# Mutating a nanobody at its interface with a sigma-70 region 4 domain

The nanobody studied here covered a largely helical surface where aromatic and aliphatic side chains lie beside basic ones. This surface belongs to the RNA polymerase sigma factor 70 region 4 type 2 domain-containing protein of *Bianquea renquensis*. All structures and effects on binding described here were computed, and none was measured experimentally.

Target sequence: MFPVLGKEVIVDNERLTKALLKLPKLYREVLLLYYFLGYRDEAIGRLYGRCRSTINHRRSMALKRLRKEWEKLKHEE

Starting nanobody: QVQLVESGGGSVQAGGSLRLSCAASGKISDLIGVGWFRQAPGKEREGVAALIVLLRRAYYADSVKGRFTVSLDNAKNTVYLQMNSLKPEDTALYYCAADEDNIDPTLRPDDYAYWGQGTQVTVSA

Modelled complex:
């Protein structure tokens, strides 16, 4: 379970949970808001006081970083 | 290089169920997105479902939401499409598609690099 801006997101995969925890908080939150809670980049921008393009870029970088952490964890298991 | 093979198509009466399989012959751990598409005669290919493998999150076209479910079996390198409450308008050739680089796949065919040959689903009234 991940708290995000007063909401709760449930992630029921142990490796994904560990990978998400390794991300910077703002990266993790953008992924949870967009992919789990259905917010669009513009709406996320309103929540953080940032424009849509900044959120889009942050989301792209967050996904790339998540893949890197996922691969590291796969090798440790 | 990923090769995709669909199976599980067939004929069923309206209200019935089918489960399609998409087996990957490459390293499925390298796949980031998998999509299911369909094409009925005389119509354009349309997206049915997309799975963001890394996030284990699926997205569905409105016309199938609540009836179709995507799932993943990592051990078998296989993605499934469970189709329930089938309707005659679901009749189509169903394709599996995948991509290794696009980590934000959509229901757009252009977002996918690899395609299967398709499996026919026919739903009779």
């Amino acid at each position: 379970m991940f708290p995000v801006l007063g909401k709760e997101v449930i992630v029921d995969n142990e490796r994904l949970t560990k990978a998400l925890l390794k991300l910077p908080k703002l990266y993790r939150e953008v992924l949870l808001l967009y992919y789990f809670l259905g917010y669009r980049d513009e709406a996320i921008g309103r929540l953080y006081g940032r424009c849509r393009s900044t959120i889009n870029h942050r989301r792209s970088m967050a996904l790339k970083r998540l893949r890197k952490e996922w691969e590291k964890l796969k090798h440790e298991e | 290089q990923v090769q995709l093979v669909e199976s599980g198509g067939g004929s069923v009466q309206a209200g019935g169920s089918l489960r399609l399989s998409c087996a990957a012959s490459g390293k499925i751990s390298d796949l980031i997105g998998v999509g299911w598409f369909r094409q009925a005669p005389g119509k354009e290919r349309e997206g049915v479902a997309a799975l963001i493998v890394l996030l284990r999150r699926a997205y569905y076209a409105d016309s199938v939401k609540g009836r179709f479910t995507v799932s993943l079996d990592n051990a078998k390198n296989t993605v499934y499409l469970q189709m329930n409450s089938l309707k005659p308008e679901d009749t189509a050739l169903y394709y599996c598609a995948a991509d290794e680089d696009n980590i934000d796949p959509t229901l757009r065919p252009d977002d996918y690099a690899y395609w299967g040959q398709g499996t026919q689903v026919t739903v009779s009234a």

Residues are numbered sequentially along each chain, without an antibody numbering scheme, and all mutations are in the nanobody. In the starting model, CDR1 touched target Arg67, CDR2 reached from Tyr35 and Phe36 to Trp70, and CDR3 lay along the target helix that carries Arg59 and Leu63.

## 1. Y59H, I103L and D104Q

Tyr59 in CDR2 had hydrogen-bonded to the backbone of target Tyr35. In CDR3, Ile103 had rested on target Leu63 and Lys64, while Asp104 bonded to target Tyr35 and formed a salt bridge with Arg59. The design scored below the starting nanobody. It could not be placed reliably, so the cost could not be traced to one mutation.

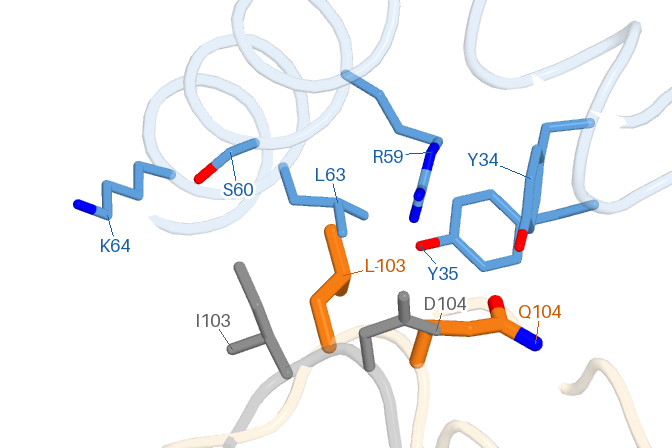
I103L and D104Q overlaid on the earlier pose near target Tyr35, Arg59 and Leu63, with old side chains gray, new ones orange and target residues blue. Each close-up shows one of several predicted models, with close polar atoms joined by dashes; the text follows the consensus of the predictions, so the two can differ.

## 2. L55E and D104E

Leu55 in CDR2 had lain against target Tyr35 and Leu66, and Asp104 had paired with target Arg59. The mutations were predicted to destabilize the complex, and the binding mode was uncertain. Glu104 retained its charge, so a carboxylate among the nonpolar neighbors of position 55 seemed the likelier problem.

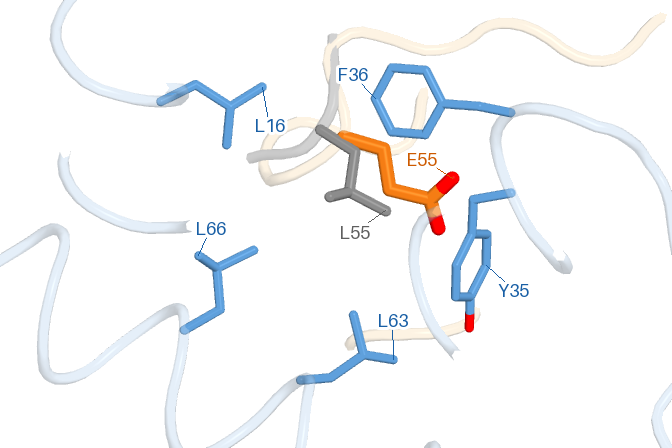
L55E overlaid on the earlier pose near target Tyr35, Phe36 and Leu66.

## 3. L54I and D104N

Leu54 in CDR2 had contacted target Leu66, Arg67 and Trp70, while Asp104 supplied the salt bridge. This design scored about level with the start and was not kept. Ile54 touched the same residues, and Asn104 hydrogen-bonded to target Tyr35 and Arg59, suggesting that a neutral amide could stand in for the charge.

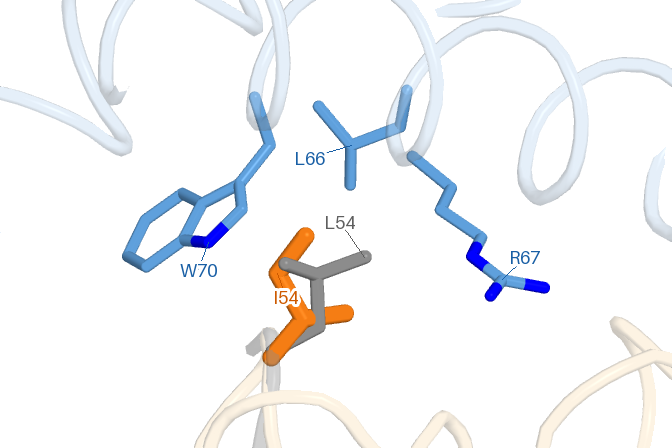
L54I beside target Leu66, Arg67 and Trp70.

## 4. I32D, L55E and Y59L

Ile32 in CDR1 had leaned on target Arg67, Leu55 on Tyr35 and Leu66, and Tyr59 had bonded to the target Tyr35 backbone. Affinity was expected to fall, and no dependable pose emerged. Placing acids at two nonpolar contacts and removing a hydrogen-bonding hydroxyl could each have contributed.

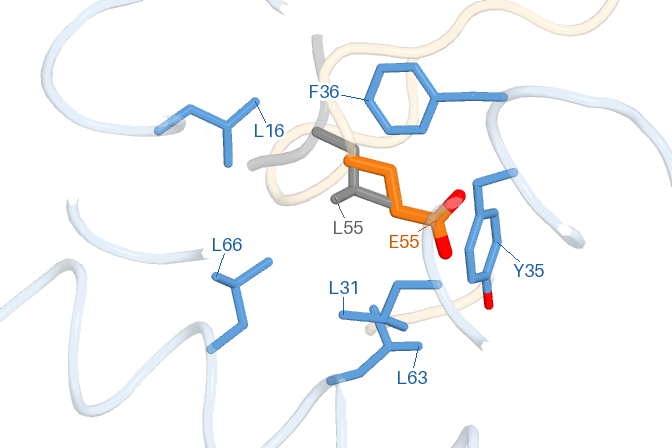
L55E overlaid on the earlier pose among target Leu16, Tyr35, Phe36 and Leu63.

## 5. L54E and R57H

Leu54 had sat against target Leu66, Arg67 and Trp70. Arg57, also in CDR2, had bonded to the target Tyr35 backbone and lain on Phe36. The pair scored below the start, with an unresolved binding mode. Glutamate may have suited the nonpolar contact poorly, and histidine may have lacked arginine's reach.

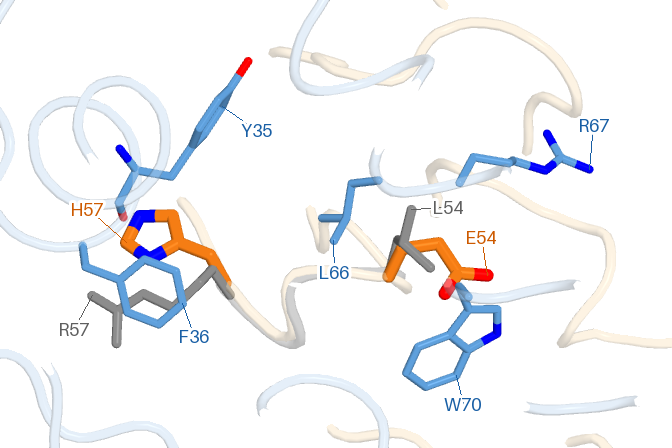
L54E and R57H overlaid on the earlier pose near target Tyr35, Phe36 and Trp70.

## 6. S29W, I32V and P105R

Ser29 in CDR1 had only grazed target Glu71 and Lys74, Ile32 had touched Arg67, and Pro105 in CDR3 had no lasting partner. The mutations were predicted to stabilize the complex greatly, and this became the best design so far.

Trp29 lay on target Trp70 and bonded through its backbone to Arg67, while Val32 made no persistent contact. Arg105 settled against target Tyr34 and Gly38, bonding to Tyr34 through its own backbone and reaching the backbones of Tyr34, Gly38 and Tyr39. Ile103 gained backbone bonds to target Tyr35 and Arg59, although some contacts were lost, including Glu100's bond to target Arg67. New anchors at both ends of the site probably accounted for the gain, but their shares were not separated.

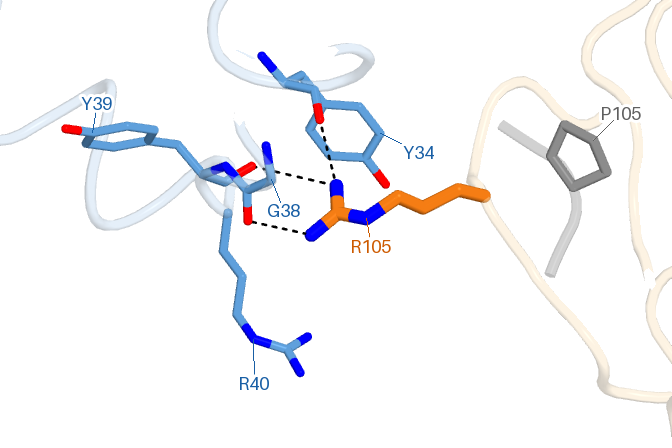
P105R near target Tyr34, Gly38 and Tyr39, with the old binder overlaid on the new pose.

## 7. W29I and I103W

Trp29 had contacted target Arg67 and Trp70, and Ile103 had lain on Arg59, Ser60 and Leu63 while making its backbone bonds. The mutations were expected to reduce affinity relative to design 6. The nanobody adopted a different pose, with Trp103 on target Leu66, Arg67 and Trp70, and Ile29 just brushing Arg15 and Trp70. The indole may have been too bulky for the original site.

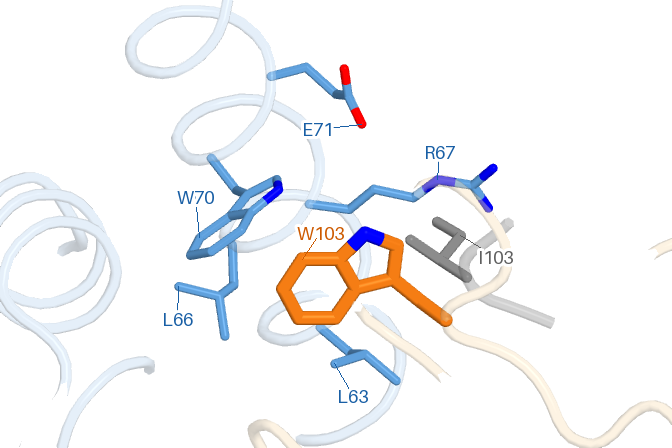
I103W near target Leu66, Arg67 and Trp70, with the old binder overlaid on the new pose.

## 8. D30N, R57N and D104Y

Asp30 in CDR1 had skimmed target Arg67, Arg57 had bonded to the backbones of Tyr35 and Phe36, and Asp104 had paired with Arg59. The design scored far below design 6 and had no trustworthy pose. Shortening residue 57 and putting a large ring in place of the salt bridge were both plausible causes.

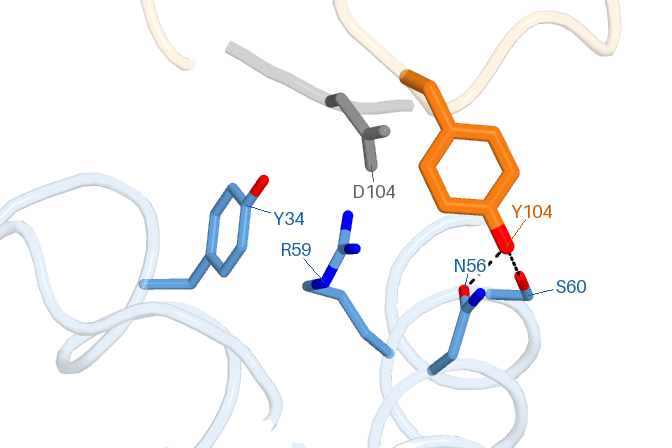
D104Y near target Tyr34, Asn56, Arg59 and Ser60.

## 9. I103T

Ile103 had offered a purely nonpolar side chain to target Arg59, Ser60 and Leu63. This single mutation was expected to enhance affinity and was carried forward. Thr103 kept the backbone bonds and the contacts with Ser60 and Leu63, and added hydrogen bonds to Arg59 and Ser60. Its hydroxyl apparently suited this partly polar stretch of helix.

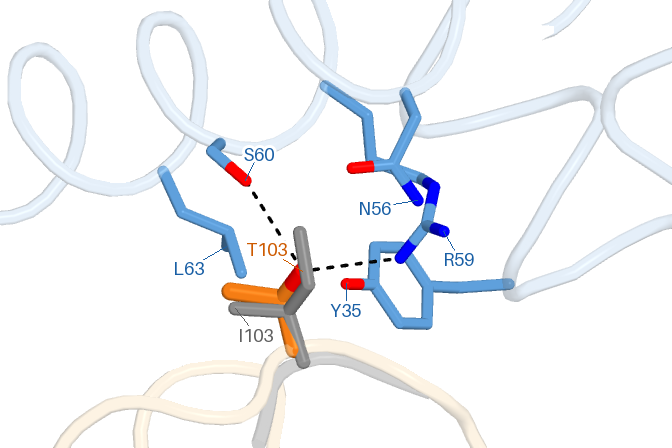
I103T beside target Arg59, Ser60 and Leu63.

## 10. W29Y, V32S and L54Y

Trp29 and Leu54 had both touched target Arg67 and Trp70, whereas Val32 had no regular partner. A large destabilization was predicted relative to design 9, and the nanobody's placement was uncertain. Tyr54 might have crowded the helix, but the other mutations could not be excluded.

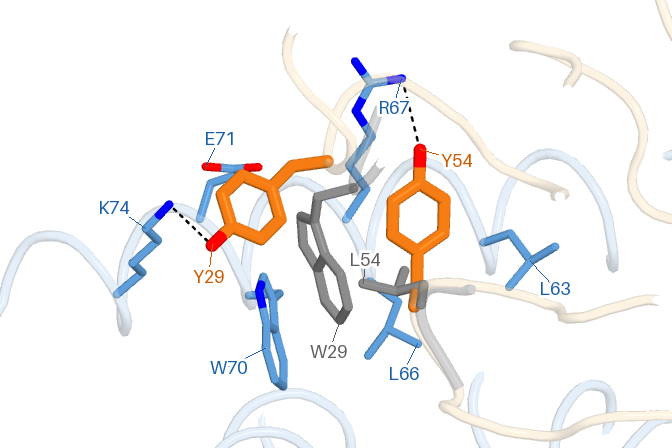
L54Y and W29Y near target Leu66, Arg67 and Trp70.

## 11. W29S, E100S and R105M

Trp29 had covered target Trp70, Glu100 in CDR3 no longer had a stable contact, and Arg105 had bonded to the target backbone at Tyr34, Gly38 and Tyr39. The variant scored below design 9. Ser29 and Met105 kept their own backbone bonds, and Ser100 remained unengaged. However, Ser29 no longer covered Trp70, and Met105, lacking a guanidinium group, touched only Tyr34. Either loss could explain the decline.

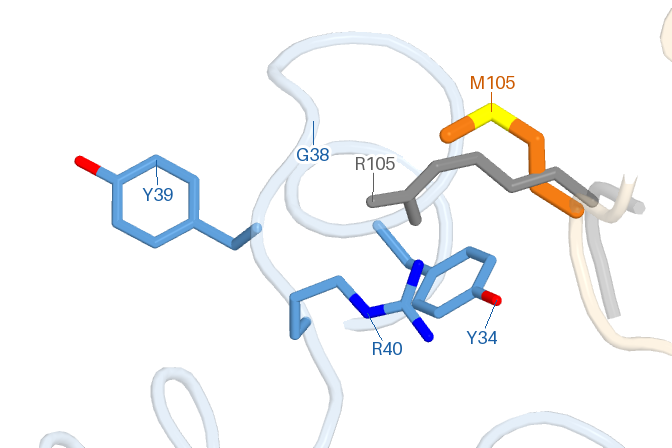
R105M near target Tyr34, Gly38 and Tyr39.

## 12. D30Y and R105Y

Asp30 had lightly touched target Arg67, and Arg105 had engaged Tyr34, Gly38 and Tyr39. These mutations were expected to reduce affinity sharply from that of design 9. Tyr30 found no consistent partner, and Tyr105 rested on target Tyr34 without hydrogen bonds. Nanobody Leu31 and Thr103 also lost bonds to target Arg67 and Ser60, respectively. An aromatic ring seemed unable to replace arginine's hydrogen-bond donors.

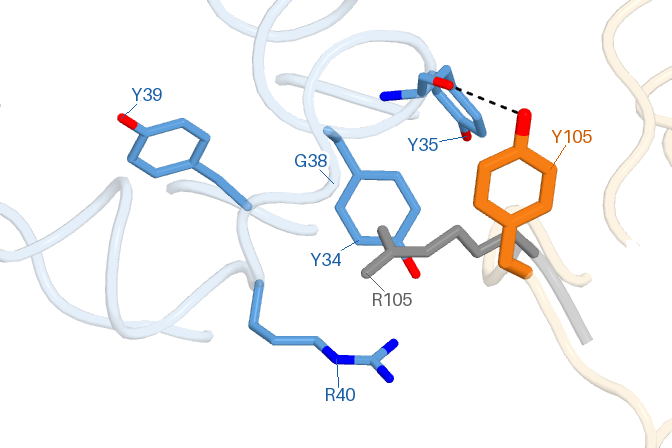
R105Y near target Tyr34, Gly38 and Tyr39.

## 13. L31G, L54P and L55Q

Leu31 in CDR1 had bonded through its backbone to target Arg67. Leu54 had touched target Leu66, Arg67 and Trp70, and Leu55 had nestled among Leu16, Tyr35, Phe36 and Leu63. The design scored far below design 9, without a credible pose. Glycine and proline may have altered the loop shapes, while glutamine brought polarity to a nonpolar patch.

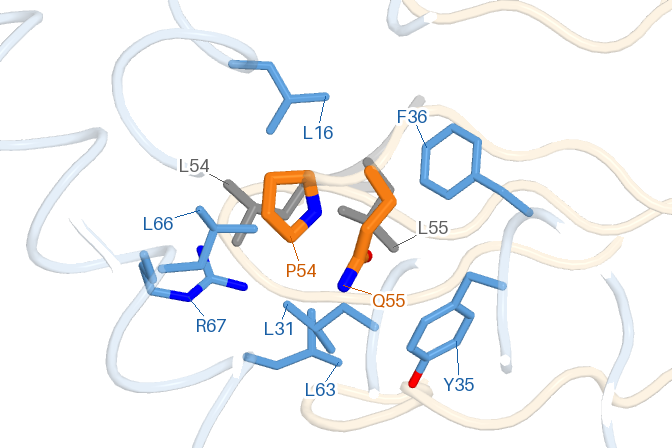
L55Q and L54P overlaid on the earlier pose near target Tyr35, Leu63 and Arg67.

## 14. W29N, V32I and L55V

Trp29 had contacted target Arg67 and Trp70, Val32 had been unengaged, and Leu55 had occupied the patch around target Tyr35. Predicted to stabilize the complex, this combination replaced design 9 as the best design so far.

Asn29 preserved both contacts, so an aromatic ring was apparently unnecessary there. Ile32 grazed target Leu63 and Arg67, and Val55 touched only Tyr35 and Phe36. Leu54 exchanged target Leu66 for Leu63, and Tyr59 came to rest on target Tyr35, while nanobody Leu31 and Arg57 each lost a hydrogen bond. These mixed changes did not clearly explain the gain.

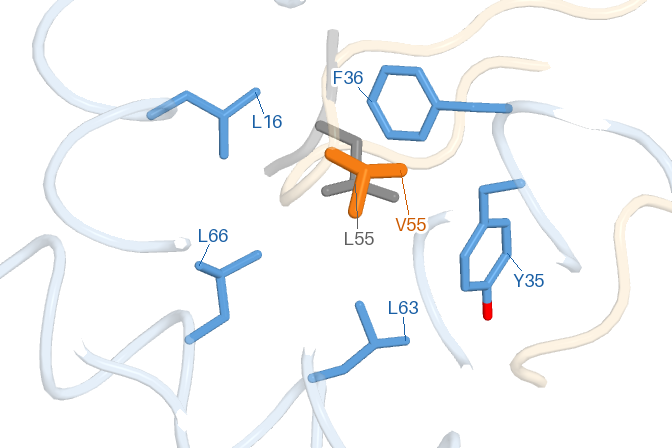
L55V near target Tyr35, Phe36 and Leu63.

## 15. N29E, V55E and T103L

Asn29 had touched target Arg67 and Trp70, Val55 had met Tyr35 and Phe36, and Thr103 had hydrogen-bonded to Arg59. The expected affinity dropped steeply from design 14, and no reliable arrangement was found. Glu55 again faced nonpolar surface, and Leu103 lacked a hydroxyl, though neither effect was isolated.

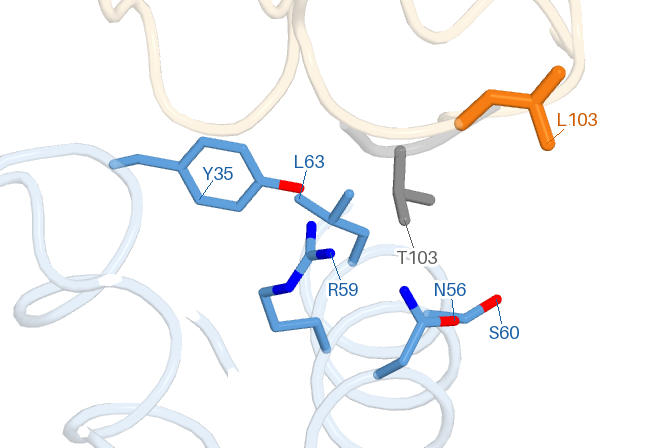
T103L overlaid on the earlier pose near target Arg59, Ser60 and Leu63.

## 16. V55Y

Val55 had fitted against target Tyr35 and Phe36. Tyrosine alone was predicted to destabilize the complex severely relative to design 14, leaving the pose in doubt. Since leucine and valine had both been accommodated, the phenol ring was probably too large.

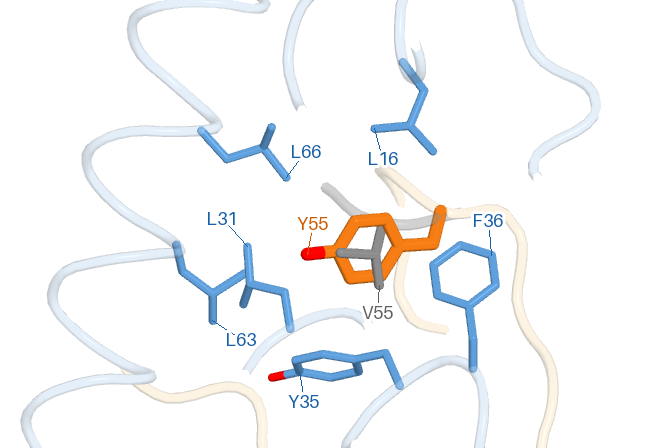
V55Y among target Leu16, Tyr35, Phe36 and Leu63.

## 17. R56L and T103Q

Arg56 in CDR2 had lain on target Leu16, and Thr103 had bonded to Tyr35 and Arg59 while touching Ser60 and Leu63. The pair scored above design 14 and was retained. Leu56 contacted target Asn13 and Leu16. Gln103 kept its backbone bonds, lay along target Arg59 and Ser60, and reached the backbone of Asn56. A better nonpolar match at 56 and longer polar reach at 103 may have outweighed the lost packing of Val55 on target Phe36 and of Tyr59 on Tyr35.

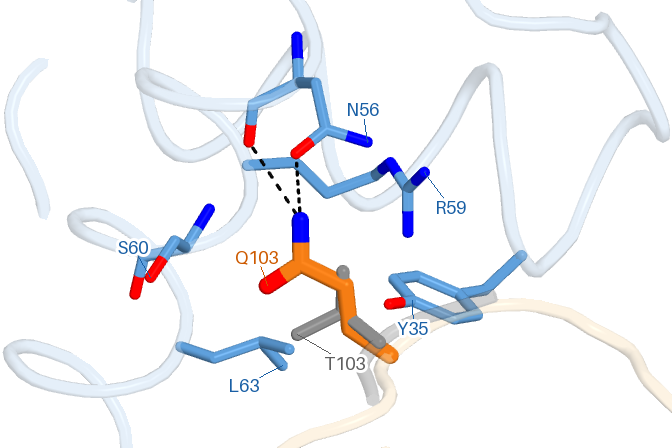
T103Q beside target Asn56, Arg59 and Ser60.

## 18. I32Q and V55M

Ile32 had brushed target Leu63 and Arg67, and Val55 had touched only Tyr35. The mutations were expected to reduce affinity compared with design 17. Gln32 made the same faint contacts, Met55 spread over target Leu31, Tyr35, Phe36 and Leu63, and Gln103 gained a contact with Leu63. The added contacts did not explain the lower ranking.

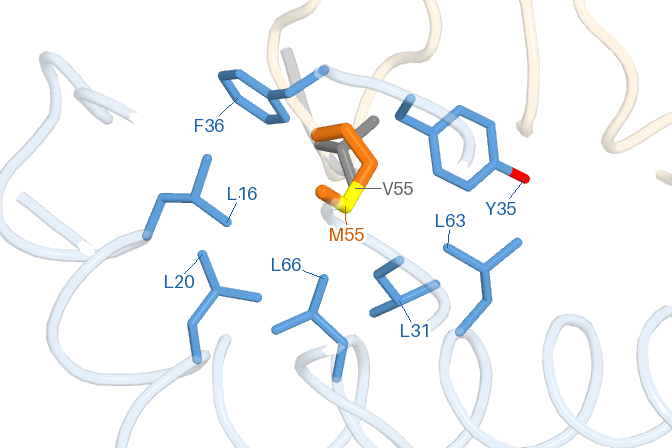
V55M among target Leu31, Tyr35, Phe36 and Leu63.

## The resulting nanobody

Design 17 was the best overall, scoring far above the start with a confidently modelled interface. It carried S29N, L55V, R56L, I103Q and P105R, with position 32 restored to isoleucine.

Final sequence: QVQLVESGGGSVQAGGSLRLSCAASGKINDLIGVGWFRQAPGKEREGVAALIVLVLRAYYADSVKGRFTVSLDNAKNTVYLQMNSLKPEDTALYYCAADEDNQDRTLRPDDYAYWGQGTQVTVSA

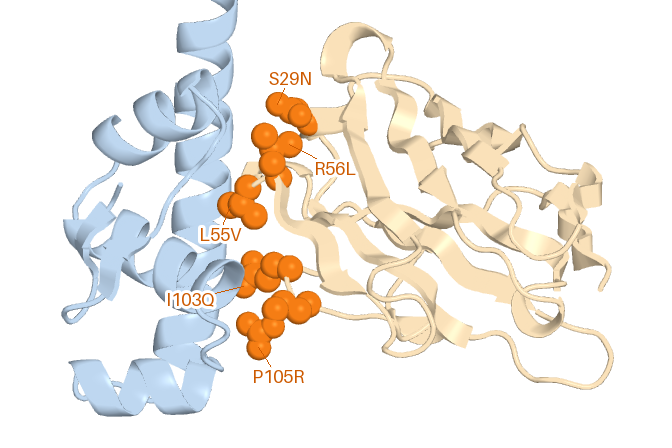
The final complex, with the target pale blue, the nanobody pale orange and side chains that differ from the start as orange spheres.

## What the predictions favored

In CDR3, the predictions favored hydrogen bonding: arginine at 105 to reach the target backbone at Tyr34, Gly38 and Tyr39, and threonine or glutamine at 103 along the helix bearing Arg59. Asp104 paired with target Arg59 despite lying near the like-charged Asp41, and asparagine appeared tolerable there in the starting background.

In CDR2, they favored aliphatic side chains of modest size: leucine or isoleucine at 54 beside target Arg67, valine or leucine at 55 on Tyr35, and leucine at 56 on Leu16. Arg57 and Tyr59 held the target Tyr35 backbone. At the other end of the site, asparagine or tryptophan at 29 bonded through the backbone to target Arg67 and covered Trp70, which framework Asn74 also touched in the final model.

The clearest choice to avoid was tyrosine at 55. Designs with glutamate at 54 or 55, large rings at 54, 103 or 104, or replacements for Arg57, Tyr59 or Arg105 also scored lower, although each carried other mutations as well.